# Side-chain changes in a nanobody designed against a transporter-associated domain protein

The target is a transporter-associated domain-containing protein from a Gammaproteobacteria bacterium.

Target sequence, possibly a single domain of the protein: MDIMPQADGTFMLEGSMMIRDINRRIDWDLPTDGPKTLSGLILETAQSIPESNVGITIGPYRLETVLIKDNVVKMAKAERIELETDEEEEED

Starting nanobody, numbered sequentially rather than by an antibody scheme: EVQLVESGGGLVQAGGSLGLSCSASGLIFSSSNMGWYRQAPGKQREFVARIRSSGSTEYADTVKGRFTISRDNAKNTVYLQMNSLKPEDTAVYYCSSLSEDAALYWGQGTLVTVSS

Co-folded model of the target and the binder:
């Protein structure tokens, strides 16, 4: 299963997922103008070679890798951080 | 096997210029997003510049107007032209490739030293 909702309100996502499919399925607005997959987005944003798991923040979204193998993020934990009440712009 | 090999590093005086190149093999270069990152002693690696397969470019604020990234798909090579160099540009410079928008590869790095 490529999207696994967690009890704490976060999601476990496969890194191979297309960003636009993630946005469609969980109603998020991750950037789609750069890399096409979650793995690519995380790796490009992190700006480093991770020897261990890394976390990044993109707008209201926190993404933390869980498994990196063969230069690819395989799994990441994803969370929407509600810092302001008006920040959410979603399309159903 | 993906290989990225940087060259062109060296010692240069402040205010000077230096050109870096990175030759890529083992990947489909024309569909890869290429970039340059740098790491100064005791600091984390930081983004410098990227050029996407579309040709669009992005630069770190600290290098805008001084550095230019370019690519030559026929030679499987990405370039970083560095002008108006400052001592704070001293770092090991790494070439990167985001192959097919999923896998990130790095070169071994080339040292650039900018003396005052």
């Amino acid at each position: 299963m490529d999207i696994m909702p967690q009890a704490d309100g976060t999601f476990m996502l496969e890194g191979s997922m297309m960003i636009r499919d993630i946005n469609r399925r969980i109603d998020w607005d991750l950037p789609t103008d750069g890399p096409k997959t979650l793995s690519g987005l995380i790796l490009e944003t992190a700006q480093s070679i991770p020897e261990s798991n890394v976390g990044i923040t993109i707008g209201p979204y926190r993404l933390e890798t869980v498994l990196i193998k063969d230069n690819v993020v395989k799994m990441a934990k994803a969370e929407r951080i509600e810092l302001e009440t008006d920040e959410e712009e979603e399309e159903d | 096997e993906v290989q990225l090999v940087e060259s062109g590093g060296g010692l240069v005086q402040a205010g000077g210029s230096l050109g870096l190149s990175c030759s890529a093999s083992g990947l489909i270069f024309s569909s890869s997003n290429m970039g340059w990152y740098r790491q100064a002693p005791g600091k984390q690696r930081e983004f410098v510049a990227r050029i996407r397969s579309s040709g669009s470019t992005e630069y770190a604020d600290t290098v805008k107007g001084r550095f230019t990234i370019s690519r030559d798909n026929a030679k499987n090579t990405v370039y970083l032209q560095m002008n108006s160099l400052k001592p704070e540009d001293t770092a090991v410079y790494y070439c990167s490739s985001l192959s097919e928008d999923a896998a990130l590869y790095w070169g071994q790095g080339t040292l650039v030293t900018v003396s005052s």

All structures and outcomes here are computed rather than measured, and each effect reflects how a structure prediction model rates the interface.

## 1. Leu104 to Met

The first step changes Leu104, in the binder's CDR3 loop, to Met. The leucine rests against target Leu43, while its backbone hydrogen bonds to target Asn71. The variant comes out far ahead in the prediction and becomes the parent sequence. Met104 keeps those interactions and also reaches target Glu44 and Ile49. Its longer, unbranched side chain probably follows this largely nonpolar patch more closely than leucine can.

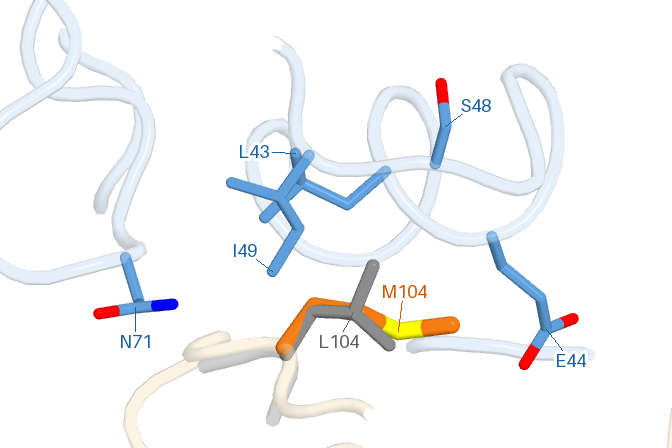
Leu104 to Met, with the old side chain gray, the new one orange, and target Leu43, Glu44, Ser48, Ile49 and Asn71 blue. Each close-up shows one of several predicted models, with close polar atoms joined by dashes; the text goes by what most predictions agree on, which may be fewer bonds.

## 2. Arg52 to Thr and Met104 to Asn

Binder Arg52, in CDR2, touches target Gly34 and forms a salt bridge with target Glu44. It becomes Thr, while Met104, lying over the target's Leu43 patch, becomes Asn. Together the changes are predicted to be very harmful, and the parent sequence stays. The model cannot place the variant reliably. Loss of a charge pair, of nonpolar contact or of both could be responsible.

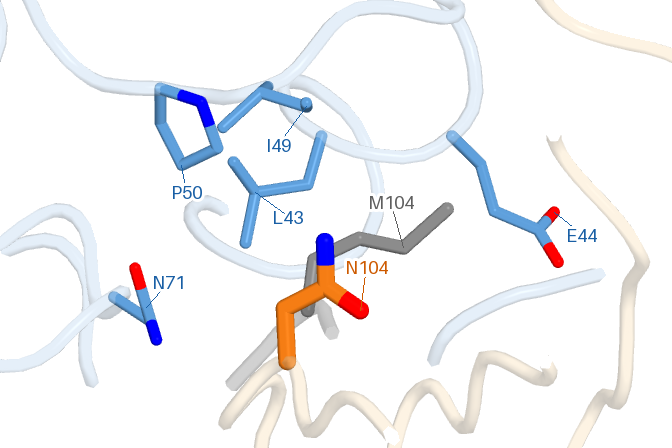
Met104 to Asn, with target Leu43, Glu44, Ile49, Pro50 and Asn71.

## 3. Arg50 to Asp

Arg50, another CDR2 residue, lies against target Glu44 and also forms a salt bridge with it. With Asp here, the design is expected to be a much weaker binder and is set aside. No dependable binding geometry emerges, plausibly because an attraction to the glutamate has become a repulsion.

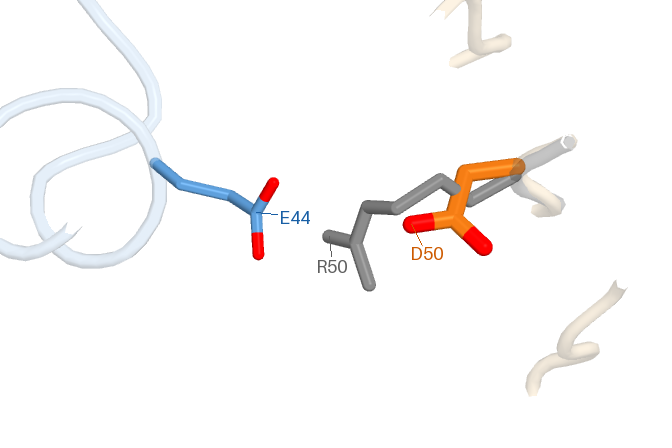
Arg50 to Asp, overlaid on the parent's pose beside target Glu44.

## 4. Arg52 to Thr

This step changes binder Arg52 to Thr alone, replacing the side chain that meets target Gly34 and Glu44. The variant falls far behind the parent sequence in the prediction and is dropped. Its position on the target is uncertain even with Met104 present. A short, neutral threonine presumably cannot stand in for the salt bridge.

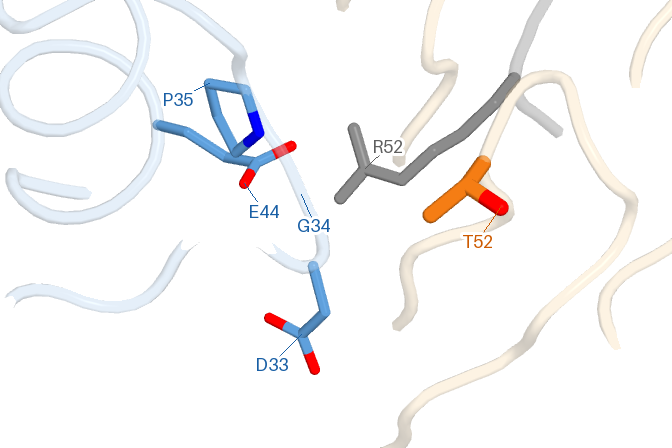
Arg52 to Thr, with target Asp33, Gly34, Pro35 and Glu44.

## 5. Ala103 to Met and Tyr105 to Val

In CDR3, Ala103 only grazes target Asn71 and Val72, and Tyr105 leans on that same asparagine. Changing them to Met and Val, respectively, is predicted to be strongly harmful, so neither is kept. The modelled complex is too uncertain to show new contacts. Crowding at 103 and loss of the ring at 105 are both possible causes.

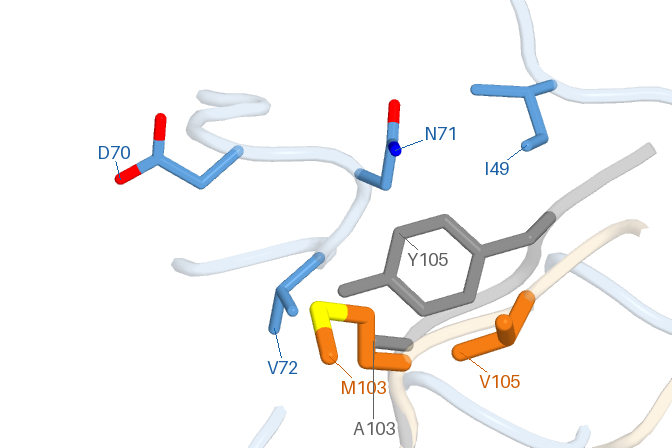
Ala103 to Met and Tyr105 to Val, with target Ile49, Asp70, Asn71 and Val72.

## 6. Arg50 to Lys and Arg52 to Lys

Both binder arginines that pair with target Glu44 become lysines, which are also positively charged. The prediction puts this variant far behind, and the parent sequence is retained. With no credible docking arrangement found, charge alone appears insufficient. Arginine's longer reach and flat guanidinium group, which can donate several hydrogen bonds, may matter at one or both sites.

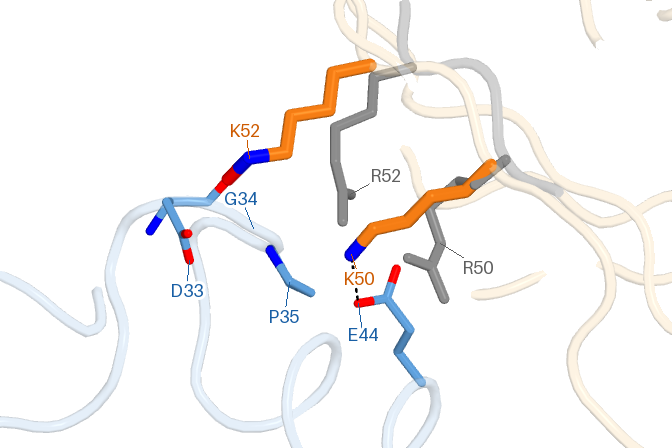
Arg50 to Lys and Arg52 to Lys, with target Asp33, Gly34, Pro35 and Glu44.

## 7. Arg50 to Lys

Here only binder Arg50 becomes Lys, leaving Arg52, the other partner of target Glu44, in place. A much weaker binder is expected, and the change is rejected. Although the new contacts cannot be trusted, the result suggests that position 50 depends on the shape of arginine as well as its charge.

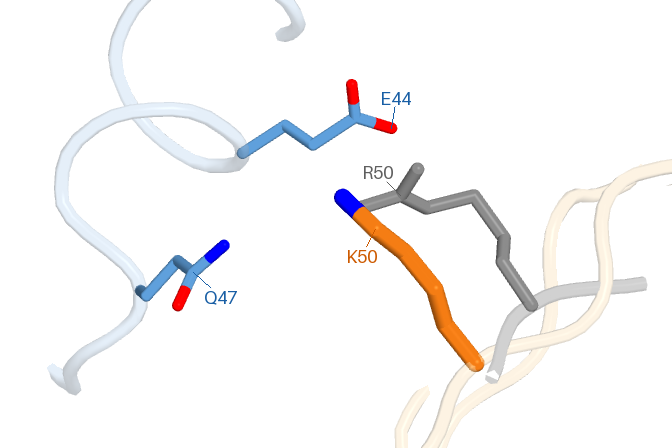
Arg50 to Lys, with target Glu44 and Gln47.

## 8. Arg50 to Glu

Binder Arg50, salt-bridged to target Glu44, is next changed to Glu. This is predicted to be very harmful and is not carried forward. The binder again has no well-defined placement. As with Asp, an acid facing the target's acid probably repels it, and the extra length brings no rescue.

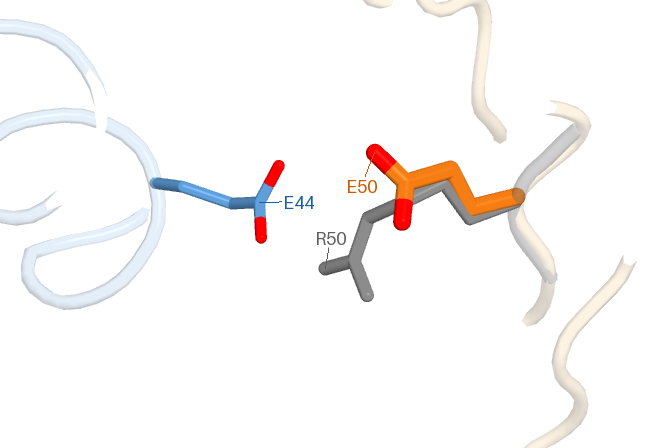
Arg50 to Glu, overlaid on the parent's pose beside target Glu44.

## 9. Met104 to Tyr

Binder Met104, in contact with target Leu43, Glu44 and Ile49, becomes Tyr. The variant comes out far behind in the prediction, so methionine stays. The model offers no reliable complex. A broad, rigid ring may not fit here without pulling the binder's backbone away from target Asn71.

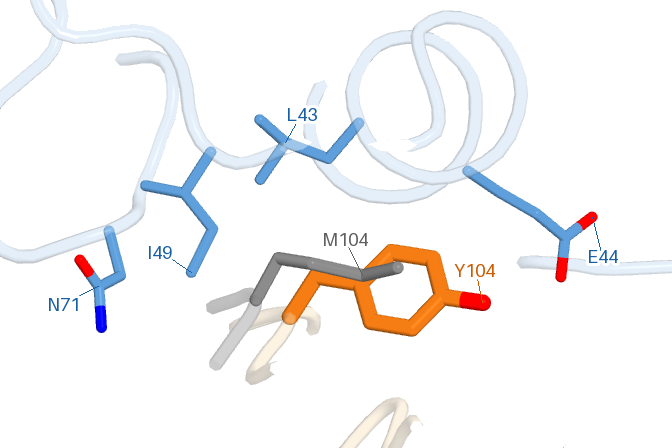
Met104 to Tyr, with target Leu43, Glu44, Ile49 and Asn71.

## 10. Ala103 to Leu

Leucine replaces binder Ala103, which has only glancing contact with target Asn71 and Val72. The design is expected to bind much more weakly and is discarded. Its binding geometry is unresolved, but a likely explanation is that there is little room beside the backbone bonds of binder residue 104. A residue with little contact is not necessarily free to grow.

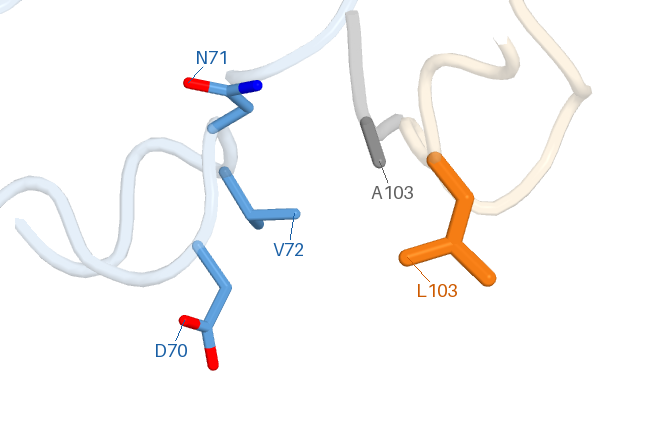
Ala103 to Leu, with target Asp70, Asn71 and Val72.

## 11. Arg50 to Tyr and Arg52 to Trp

Aromatic residues replace the CDR2 arginines that engage target Glu44, with Tyr at 50 and Trp at 52. The predicted harm is large, and the parent sequence is unchanged. No trustworthy placement results. These bulky, neutral rings offer surface for packing, but apparently nothing that makes up for the salt bridges.

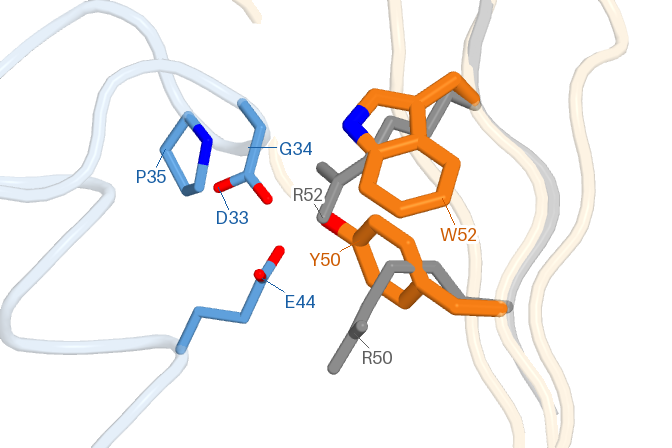
Arg50 to Tyr and Arg52 to Trp, overlaid on the parent's pose with target Asp33, Gly34, Pro35 and Glu44.

## 12. Leu98 to Ile and Asp101 to Val

In CDR3, Leu98 sits against target Pro35 and Gly40, whereas Asp101 has no consistent target contact in the parent sequence. With Ile at 98 and Val at 101, the variant trails far behind in the prediction and is dropped. There are no dependable contacts to explain why. Both new residues branch close to the backbone and might distort the loop, but their effects cannot be separated.

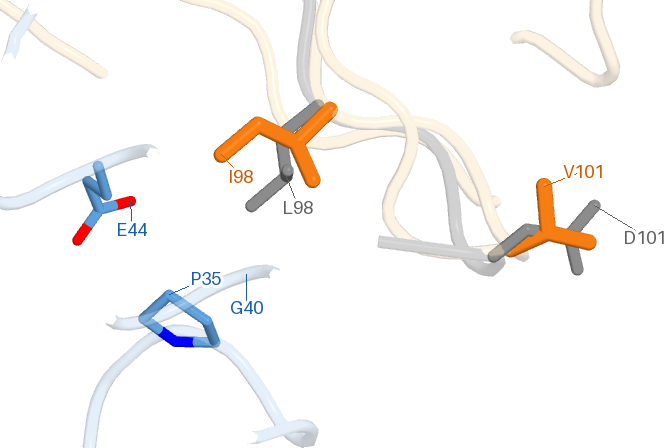
Leu98 to Ile and Asp101 to Val, with target Pro35, Gly40 and Glu44.

## 13. Arg52 to Ile and Tyr105 to Phe

Binder Arg52, which meets target Gly34 and Glu44, becomes Ile, and binder Tyr105, next to target Asn71, becomes Phe. The pair is expected to give a much weaker binder and is not adopted. The model is unsure where this variant sits. Loss of the arginine is the likelier cause given step 4, although the missing tyrosine hydroxyl could contribute.

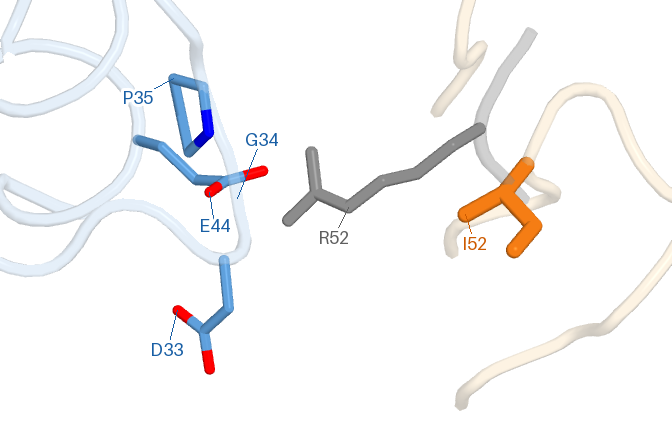
Arg52 to Ile, with target Asp33, Gly34, Pro35 and Glu44.

## 14. Ala102 to Gly

Ala102, in CDR3, hydrogen bonds through its backbone to target Ser39. Changing it to Gly is predicted to be helpful, and the parent sequence now carries Gly102 along with Met104. The same hydrogen bond persists, so the contacts do not explain the gain. Glycine may let the loop settle into a less strained conformation.

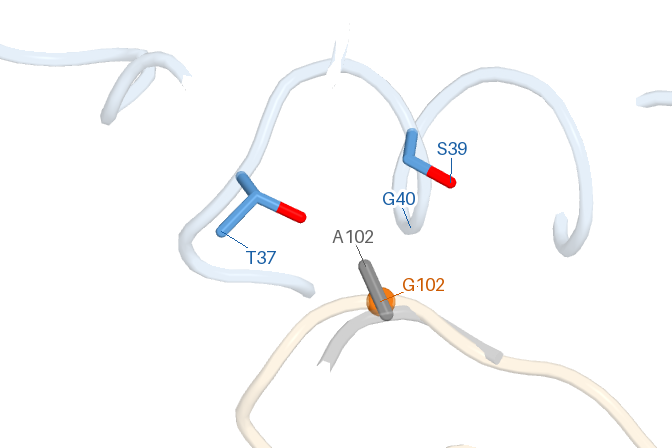
Ala102 to Gly, with target Thr37, Ser39 and Gly40.

## 15. Gly102 to Leu and Met104 to Val

Binder Gly102, bonded to target Ser39, becomes Leu. Binder Met104, which now touches target Leu43 and Glu44 and still bonds to Asn71, becomes Val. The result lands far behind the new parent sequence in the prediction and is rejected. Its arrangement on the target is uncertain. Valine may be too short for its patch, or leucine too bulky for the loop.

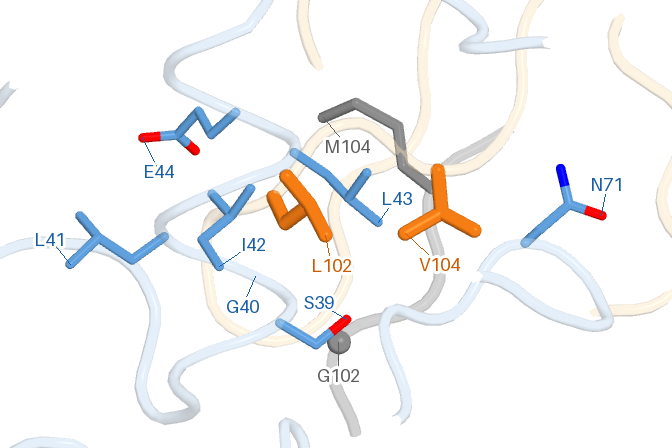
Gly102 to Leu and Met104 to Val, overlaid on the parent's pose with target Ser39 through Glu44 and Asn71.

## 16. Gly102 to Thr

Threonine replaces binder Gly102, whose contact is the backbone bond to target Ser39. The change is predicted to be harmless but brings no clear gain, so glycine is kept. Thr102 preserves the bond and touches target Thr37. Nearby, binder Asp101 comes to lie against target Lys36, hydrogen bonding to that residue's backbone and to target Thr37. These additions may offset the loss of glycine's flexibility, and size alone evidently does not govern this position.

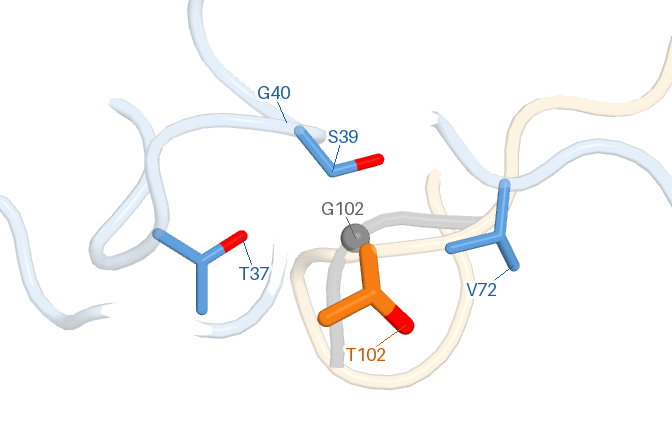
Gly102 to Thr, with target Thr37, Ser39, Gly40 and Val72.

## 17. Tyr105 to Ser

Binder Tyr105, resting on target Asn71, is changed to Ser. The variant is expected to be a weaker binder, and tyrosine remains. Serine scarcely reaches the asparagine, and binder Arg52 loses its contact with target Gly34. The large ring probably helps steady the binder on the target.

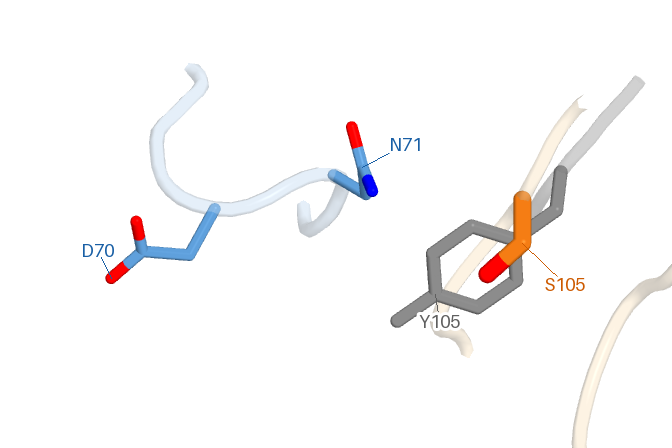
Tyr105 to Ser, with target Asp70 and Asn71.

## 18. Asn33 to Glu and Glu58 to Lys

Neither Asn33, in CDR1, nor Glu58, in CDR2, contacts the target consistently. With Glu at 33 and Lys at 58, the design comes out ahead in the prediction and becomes the parent sequence.

Lys58 just brushes target Gln47, while Glu33 lies against target Glu44, a normally unfavorable meeting of like charges. Binder Arg52 gains a salt bridge to target Asp33, and binder Leu98 trades contact with target Pro35 for Leu43. Binder Arg50 loses its close packing with target Glu44 but keeps the salt bridge. The benefit may come from this rearrangement, and neither change can be credited alone.

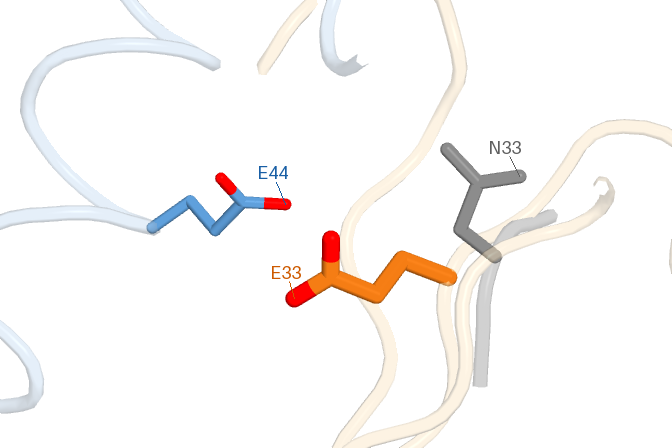
Asn33 to Glu, with target Glu44.

## 19. Glu33 to Ala and Tyr105 to Lys

Binder Glu33, close to the like charge of target Glu44, becomes Ala. Binder Tyr105, by now only skimming target Asn71, becomes Lys. The combination is predicted to be very harmful and is not kept. Ala33 makes only faint contact with the target glutamate, and Lys105 finds no lasting partner. Any relief of repulsion seems to be outweighed, though either change could cause the loss.

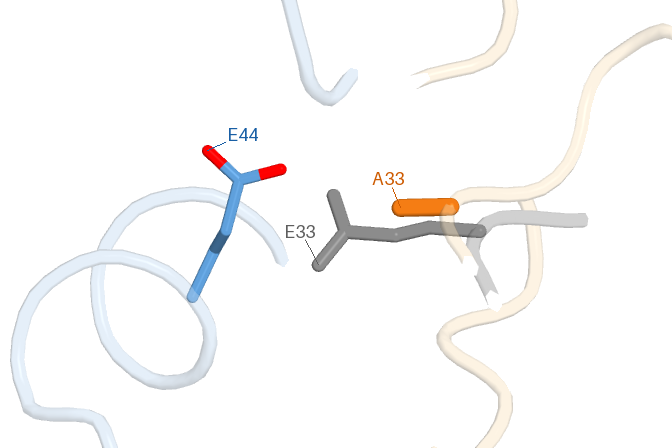
Glu33 to Ala, with target Glu44.

## The final design and what the predictions favor

The best design is that of step 18, which combines Asn33 to Glu, Glu58 to Lys, Ala102 to Gly and Leu104 to Met. It comes out far ahead of the starting nanobody in the prediction, and its interface is modelled with moderate confidence.

Final sequence: EVQLVESGGGLVQAGGSLGLSCSASGLIFSSSEMGWYRQAPGKQREFVARIRSSGSTKYADTVKGRFTISRDNAKNTVYLQMNSLKPEDTAVYYCSSLSEDGAMYWGQGTLVTVSS

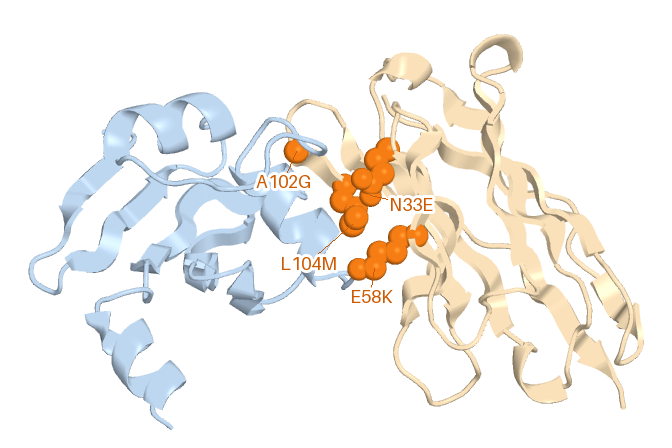
The whole final complex, with the target pale blue, the binder pale orange and the side chains that differ from the start as orange spheres.

The predictions favor arginine at binder positions 50 and 52, where both pair with target Glu44 and Arg52 also reaches target Asp33. In CDR3, they favor backbone hydrogen bonds from position 102 to target Ser39 and from 104 to target Asn71. Gly or Thr suits 102, Ala suits 103 and Tyr suits 105. Flexible, nonpolar Met does best among the residues tried at 104, although its side-chain packing is no longer evident in the final model. Binder Glu33 and Lys58 are supported only as a pair.

Around these positions, binder Leu98 covers target Gly40, Leu43 and Glu44, and binder Glu100 forms a salt bridge with target Lys36. Framework residues Tyr37 and Phe47 meet target Gln47, while Arg45 and Trp106 meet target Ile49. None of these is varied alone, so their side-chain requirements remain open.

The clearest things to avoid are an acid or even lysine at binder position 50, Thr at 52, Leu at 103, Tyr at 104 and, less severely, Ser at 105. Every variant that gives up either CDR2 arginine is predicted to be a much weaker binder.